The target is an HDOD domain-containing protein from Gammaproteobacteria.

Target sequence: MKERARHIFRLLESEVAANRLILPSLPEVALRVRTLTTMDSTTFAELEREIARDAGIAARVMKVANSSLLRRGVPIASLKQAVACLGMNLVRSLVTQLAVLQTMQSAGGNRERLRGFVAGGVHISALCHCLAEPFPHLDAELAALGGLLHDIGKLPLRELLQRQPELSSLERLQFELMLHPHVGAMLLRHWQMSDELVQMARWHESILRETGNPQPDYVDLVIAANLLHYGTQKGRYARYAGIDIPAVGKVANTGHRVNDQNGAQLRVELMQVLVSG

Starting binder sequence: SEYYFLWGDDLAVLKFEDGKVKVEYEGDPKFVKKVLNKFKKKLKKAKTKKDVEAVLDEIAEYLRN

Backbone model:
Amino acid sequence: MKERARHIFRLLESEVAANRLILPSLPEVALRVRTLTTMDSTTFAELEREIARDAGIAARVMKVANSSLLRRGVPIASLKQAVACLGMNLVRSLVTQLAVLQTMQSAGGNRERLRGFVAGGVHISALCHCLAEPFPHLDAELAALGGLLHDIGKLPLRELLQRQPELSSLERLQFELMLHPHVGAMLLRHWQMSDELVQMARWHESILRETGNPQPDYVDLVIAANLLHYGTQKGRYARYAGIDIPAVGKVANTGHRVNDQNGAQLRVELMQVLVSG
Amino acid sequence: SEYYFLWGDDLAVLKFEDGKVKVEYEGDPKFVKKVLNKFKKKLKKAKTKKDVEAVLDEIAEYLRN
Repeated sequence: MKERARHIFRLLESEVAANRLILPSLPEVALRVRTLTTMDSTTFAELEREIARDAGIAARVMKVANSSLLRRGVPIASLKQAVACLGMNLVRSLVTQLAVLQTMQSAGGNRERLRGFVAGGVHISALCHCLAEPFPHLDAELAALGGLLHDIGKLPLRELLQRQPELSSLERLQFELMLHPHVGAMLLRHWQMSDELVQMARWHESILRETGNPQPDYVDLVIAANLLHYGTQKGRYARYAGIDIPAVGKVANTGHRVNDQNGAQLRVELMQVLVSG
Repeated sequence: SEYYFLWGDDLAVLKFEDGKVKVEYEGDPKFVKKVLNKFKKKLKKAKTKKDVEAVLDEIAEYLRN
């Protein structure tokens, strides 16, 4: 089992080094993500330029701004009005996440599995944002991006595992779950993403990790978000039912409330409007 | 034919020989045992390699969420 896992990882490592990934557009998206995450949040011109790189993003932002979910009485007729209505930070975050998701959705292969992956990533991203908000030492938009990206290693890994004819479906699932944090961290390092994003991908399955710090870090946020998203009644986290999870305890003590859950649901619904467009 | 069920540190090996499935556990893997007990009847009814792999597909779906 361990020898097979090492072989699979080495195959992916070789493909990353050679830029032969199943999702060849991901390196280009990594540059866009770094641009959007490092731009001056007060600079509309830079945001407008990144929106113009992909036809239809402006129309999708307008659709979100005019959505009944936001209960606006005034029609929004321009991107400037949409940004004034939604705020620069929200628009930048939504556009950044859309760029990542469009690249994932445009990849070849199984579209139904991609839809499930996308939906889960959007929900966990929204949860990470909401969980970060009470903590001044954490950037909620970075937490949201890390939540979206934490499982990125699954995409090339799923394609490679389908090419291994001697694996059962259960064995493919096991290799995916075992390796995806390592593959995700490797991908994000290769694309020169921030260490916080790399650590969220690398360690989000170390459920019982102990930091010695009562305040959460970004890895604690994505662990807690995964447990909120999946629960412990069945599936991958069922083995943790009735167990005190350090990351969950850190965020629960801040009074995670119904309003915070409604905020996560709103972000999910705004992203659904943005993606469907 | 040997099939592996690894979940965290828990391991079971399913061996298919002479039209029957035998399960061997490493140590006392409570969660893996609990999952395999849910599919015990289907594993006992499996007569071919294809039958065993169909049950493994069901277990994977149960765990996937």

All structures and outcomes here come from computation, and no affinity has been measured.

The first mutant carries L63→H in the binder's second helix, where L63 makes a backbone-to-backbone hydrogen bond with target R236. Predicted affinity decreases relative to the starting design, which remains the running best. The mutant has no reliably modelled binding position. Histidine could make the same backbone bond, so the cost probably lies in its more polar, differently shaped side chain.

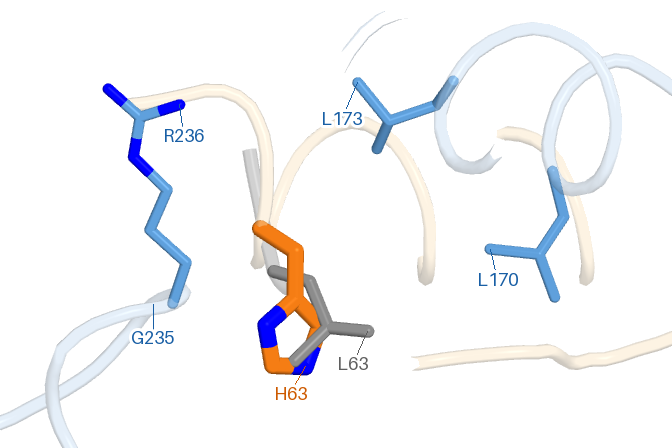
L63→H near target L170, L173, G235 and R236, with the old side chain in gray, the new one in orange and target residues in blue. Dashes in these pictures mark polar contacts in a single prediction; some don't hold up in repeat predictions, and the text doesn't count them.

In the same helix, A60→I replaces an alanine that rests against target S169 and L170. This mutant is a poorer predicted binder and is set aside. Its placement on the target is uncertain, but a bulky, branched side chain may not fit where a methyl group sits.

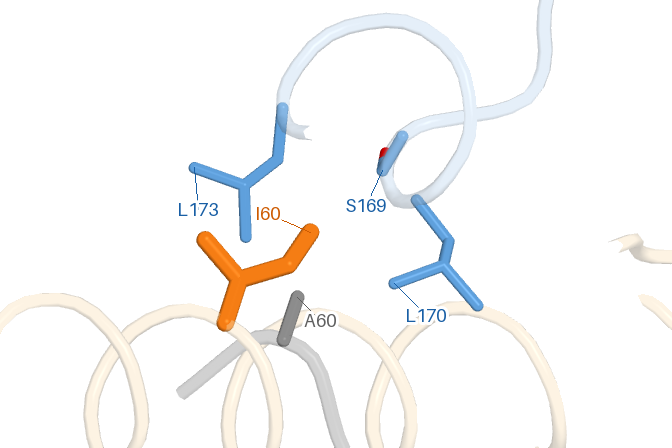
A60→I with target S169, L170 and L173.

A60→N puts a polar amide at that same contact with target S169 and L170. The result is expected to be a weaker binder than the running best. Again no dependable complex emerges. Since a polar and a nonpolar replacement both lose ground, size is the likelier problem.

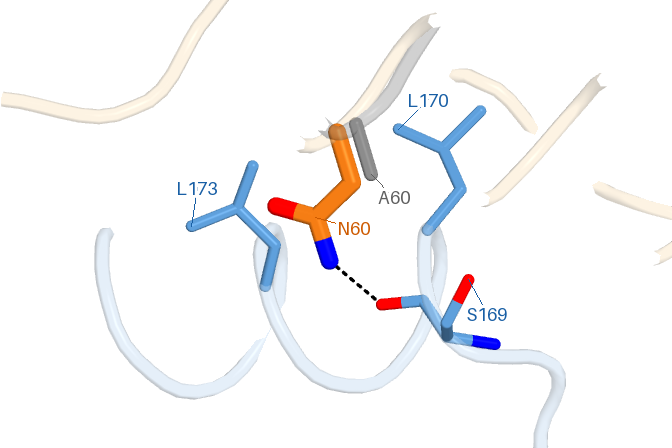
A60→N beside target S169, L170 and L173.

On the binder's first strand, L6 hydrogen-bonds through its backbone to target Q174. With L6→T, predicted affinity is essentially unchanged, and leucine stays. Threonine keeps the bond and also lies against target M1. A main-chain bond needs no particular side chain, which may explain the tolerance.

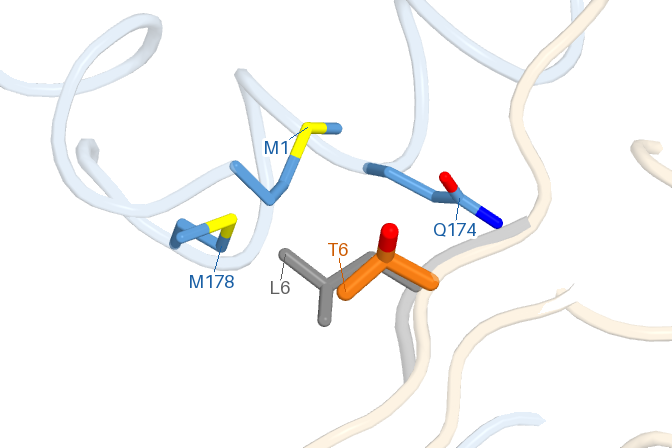
L6→T with target M1, Q174 and M178.

R64→H alters the binder's C-terminal loop, where the arginine only grazes target L173. The mutant is a comparable predicted binder and is not kept. H64 brushes target R158, L173 and R236. Binder Y62 gains a backbone hydrogen bond with target G235, while binder N65 comes away from target Y230, changes that may offset each other.

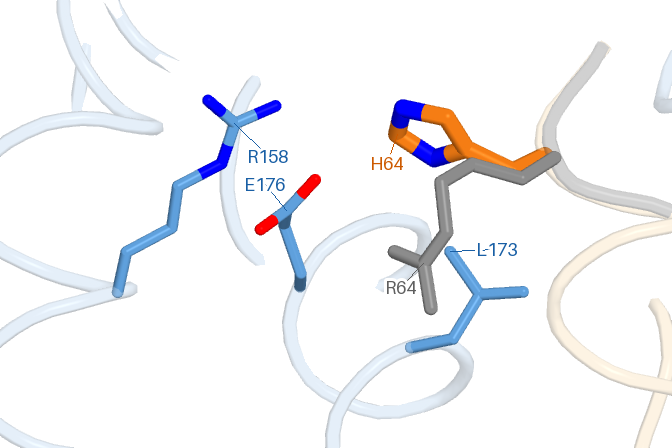
R64→H near target R158, L173 and E176.

F31, in the binder's first helix, lies against target A238 and R239. After F31→H, predicted affinity decreases, so phenylalanine is retained. The complex cannot be modelled with confidence. Histidine is smaller and more polar, and may cover the alanine and the arginine's aliphatic stem less well.

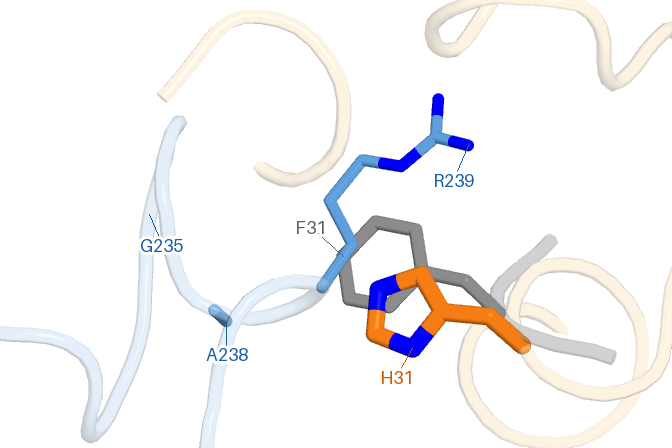
F31→H, laid onto the earlier design's pose, with target G235, A238 and R239.

W7→D exchanges a large aromatic residue for a small acid on the first strand. The tryptophan contacts target L177 and R236, and has a backbone hydrogen bond to target R239. Predicted affinity increases, and this mutant becomes the running best. D7 gives up those contacts for a salt bridge with R239. Binder Y4, F31 and Y62 now settle against target E171, R236 and G235, respectively, while binder A60 leaves target S169. Charge pairing probably suits this arginine-rich patch, and removing the indole may let neighboring residues move closer.

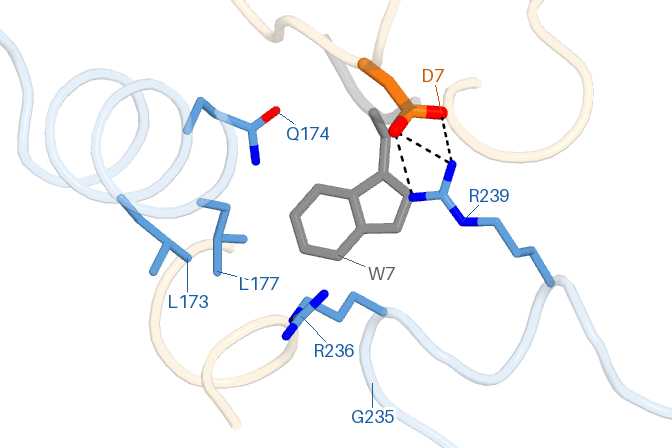
W7→D among target L173, Q174, L177, G235, R236 and R239.

On this new background, Y3→F removes the hydroxyl from a first-strand residue that scarcely reaches target S168. The mutant is expected to bind about as well as the running best and is not adopted. F3 only skims target S168 and E171, although binder Y4 gains a backbone hydrogen bond to E171. The hydroxyl seems to matter little at this edge.

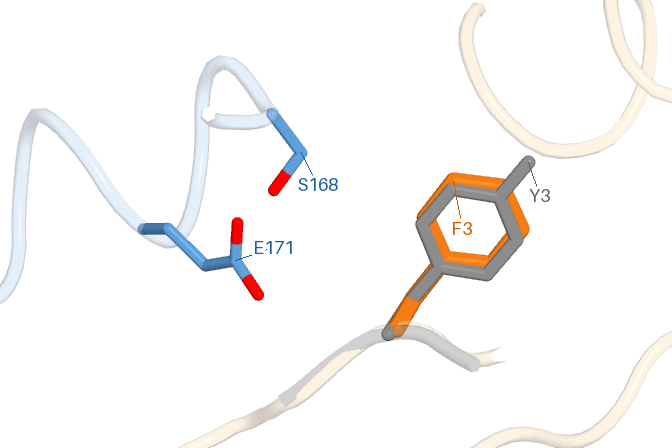
Y3→F beside target S168 and E171.

L56→F enlarges a second-helix residue that sits against target L170. This is a poorer predicted binder, and the running best stands. F56 still meets L170, and binder Y4 gains contact with target M1, so the contacts do not explain the decline. The rigid ring may simply fit less comfortably than leucine.

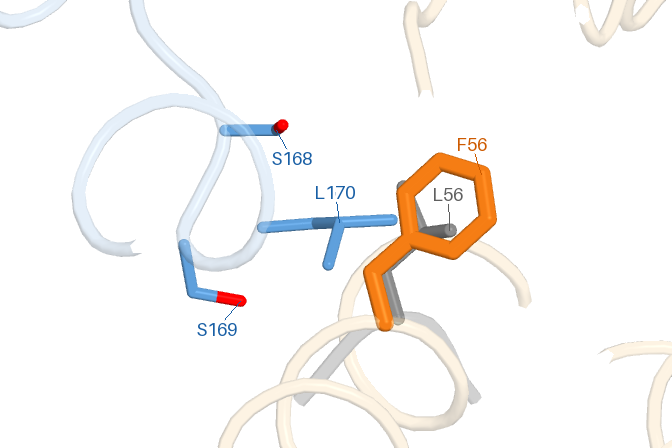
L56→F with target S168, S169 and L170.

The binder's terminal residue, N65, leans on target Y230 and R236. N65→H leaves predicted affinity about level and is not carried forward. Histidine makes only glancing contact with target Y230, K234, G235 and R236, suggesting that close packing at the chain's end contributes little.

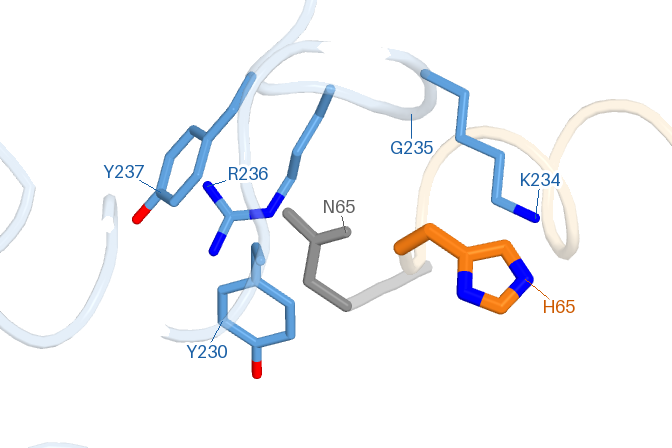
N65→H near target Y230, K234, G235, R236 and Y237.

Y62→E replaces a second-helix tyrosine that lies across target K234 and G235. Predicted affinity decreases sharply, and the substitution is dropped. No trustworthy binding arrangement is found. Although glutamate might pair with the lysine, this spot appears to need the broad surface of a ring more than an opposite charge.

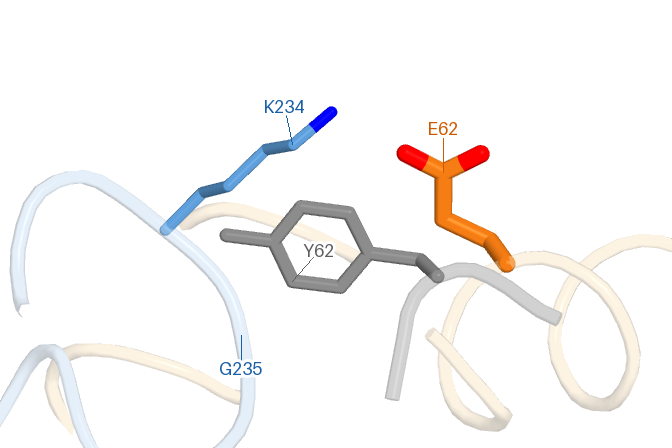
Y62→E with target K234 and G235.

In the running best, binder L6 touches target M1, Q174 and F175 and keeps its backbone bond to Q174. The L6→F mutant is expected to be a stronger binder and takes over as the running best. F6 preserves these contacts and extends to target M178, while binder Y4 gains a backbone hydrogen bond to target E171. The larger ring probably fills more of this nonpolar patch, which smaller residues such as leucine and threonine cover only partly.

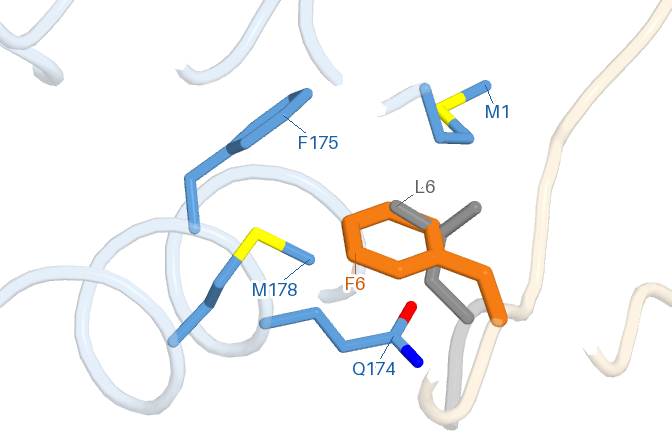
L6→F among target M1, Q174, F175 and M178.

Y62→V puts a short, nonpolar side chain in place of the tyrosine covering target K234 and G235. It makes a much poorer predicted binder, so tyrosine stays. V62 hardly reaches G235. Binder F6 also loses target M178, and binder F31 and L63 both lose target R236. Taken with the glutamate mutant, this suggests that the ring helps seat the wider interface.

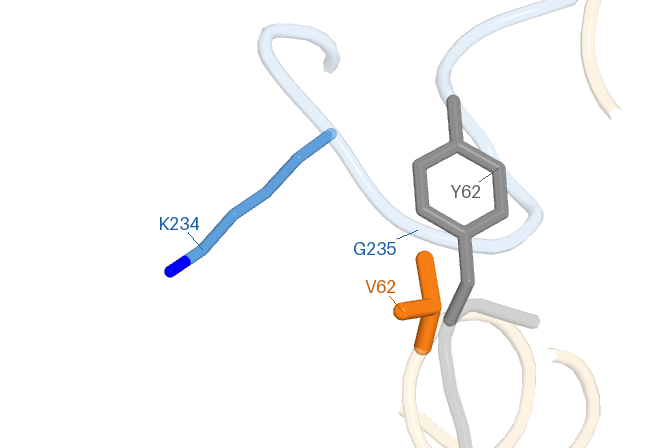
Y62→V beside target K234 and G235.

Binder F31 now contacts target R236 and R239, and F31→M swaps its ring for a flexible chain. Predicted affinity decreases, leaving the running best unchanged. M31 holds on to R239 alone, and binder L63 also slips off R236. As neither methionine nor histidine matches it, phenylalanine's flat, nonpolar face may be what suits this site.

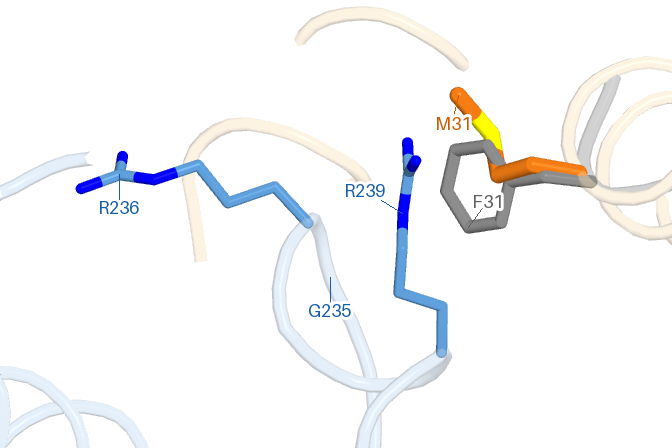
F31→M with target G235, R236 and R239.

E26→K reverses a charge on the binder's third strand, at a residue with no lasting contact with the target. The mutant is a better predicted binder and becomes the running best. K26 makes no lasting contact either, and binder F31 loses its contact with target R236. The contacts do not account for the gain, which may be an indirect effect on the binder's own fold or charge distribution.

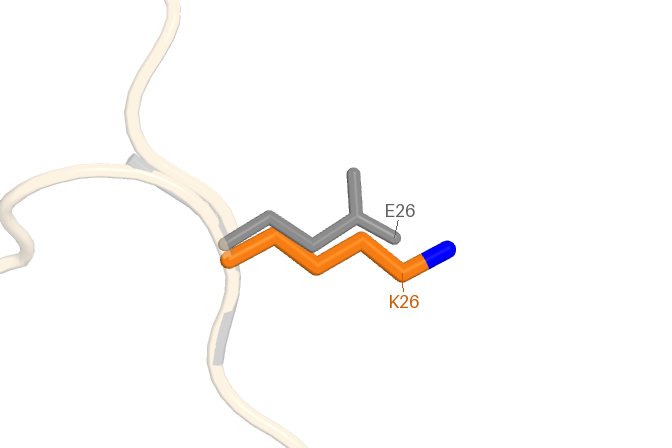
E26→K, with no target residue close enough to be drawn.

A60→I is tried again on the present background, where the binder's alanine rests on target L170. This mutant is expected to be a weaker binder and is not kept. I60 contacts target S169, L170 and L173, and binder F31 and L63 pick up target R236 and L173, respectively. However, binder L56 comes off L170, and hydrogen bonds are lost between binder D57 and S169 and between binder Y4's backbone and target E171. The added bulk probably shifts the helix, consistent with the earlier substitutions here.

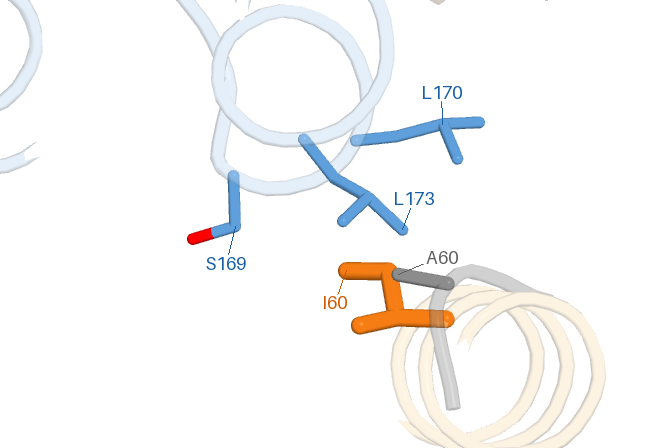
A60→I on the later background, with target S169, L170 and L173.

The best design overall carries L6→F, W7→D and E26→K. It is a far better predicted binder than the starting design, and its interface is modelled with confidence.

Final binder sequence: SEYYFFDGDDLAVLKFEDGKVKVEYKGDPKFVKKVLNKFKKKLKKAKTKKDVEAVLDEIAEYLRN

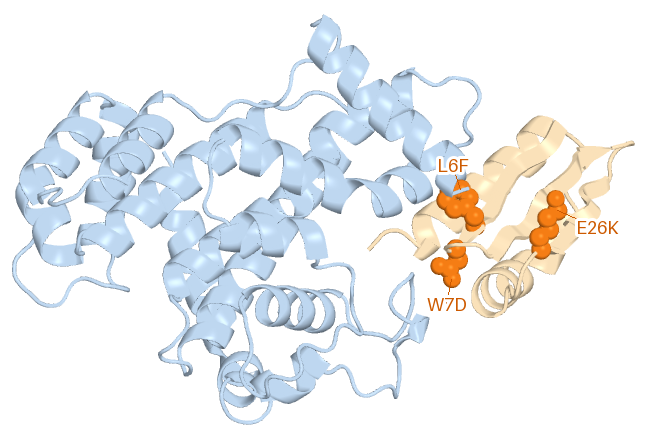
The whole final complex, with the target in pale blue, the binder in pale orange and side chains that differ from the start as orange spheres.

The predictions favor a binder whose first strand makes backbone hydrogen bonds to target E171 and Q174, through positions 4 and 6. They favor a large aromatic side chain at position 6 for target M1, F175 and M178, and aspartate at 7 to pair with target R239. Phenylalanine is preferred at binder position 31, against R239, and tyrosine at 62, over target G235.

Target L170 is covered by binder F5, L56, I59 and A60, with binder D57 hydrogen-bonding to target S169. On this helix the predictions favor leucine at 56 and 63 and a small residue at 60. The final model also pairs binder D9 with target K2 and binder E61 with target R113, although no substitution tests either, and it leaves binder R64 near the like charges of target R113 and R158. Lysine is favored at binder position 26 for reasons that remain unclear, while the substitutions tried at 3, 64 and 65 make little difference. The changes to avoid are extra bulk at 56 or 60, histidine at 63, and loss of the phenylalanine at 31 or, above all, the tyrosine at 62.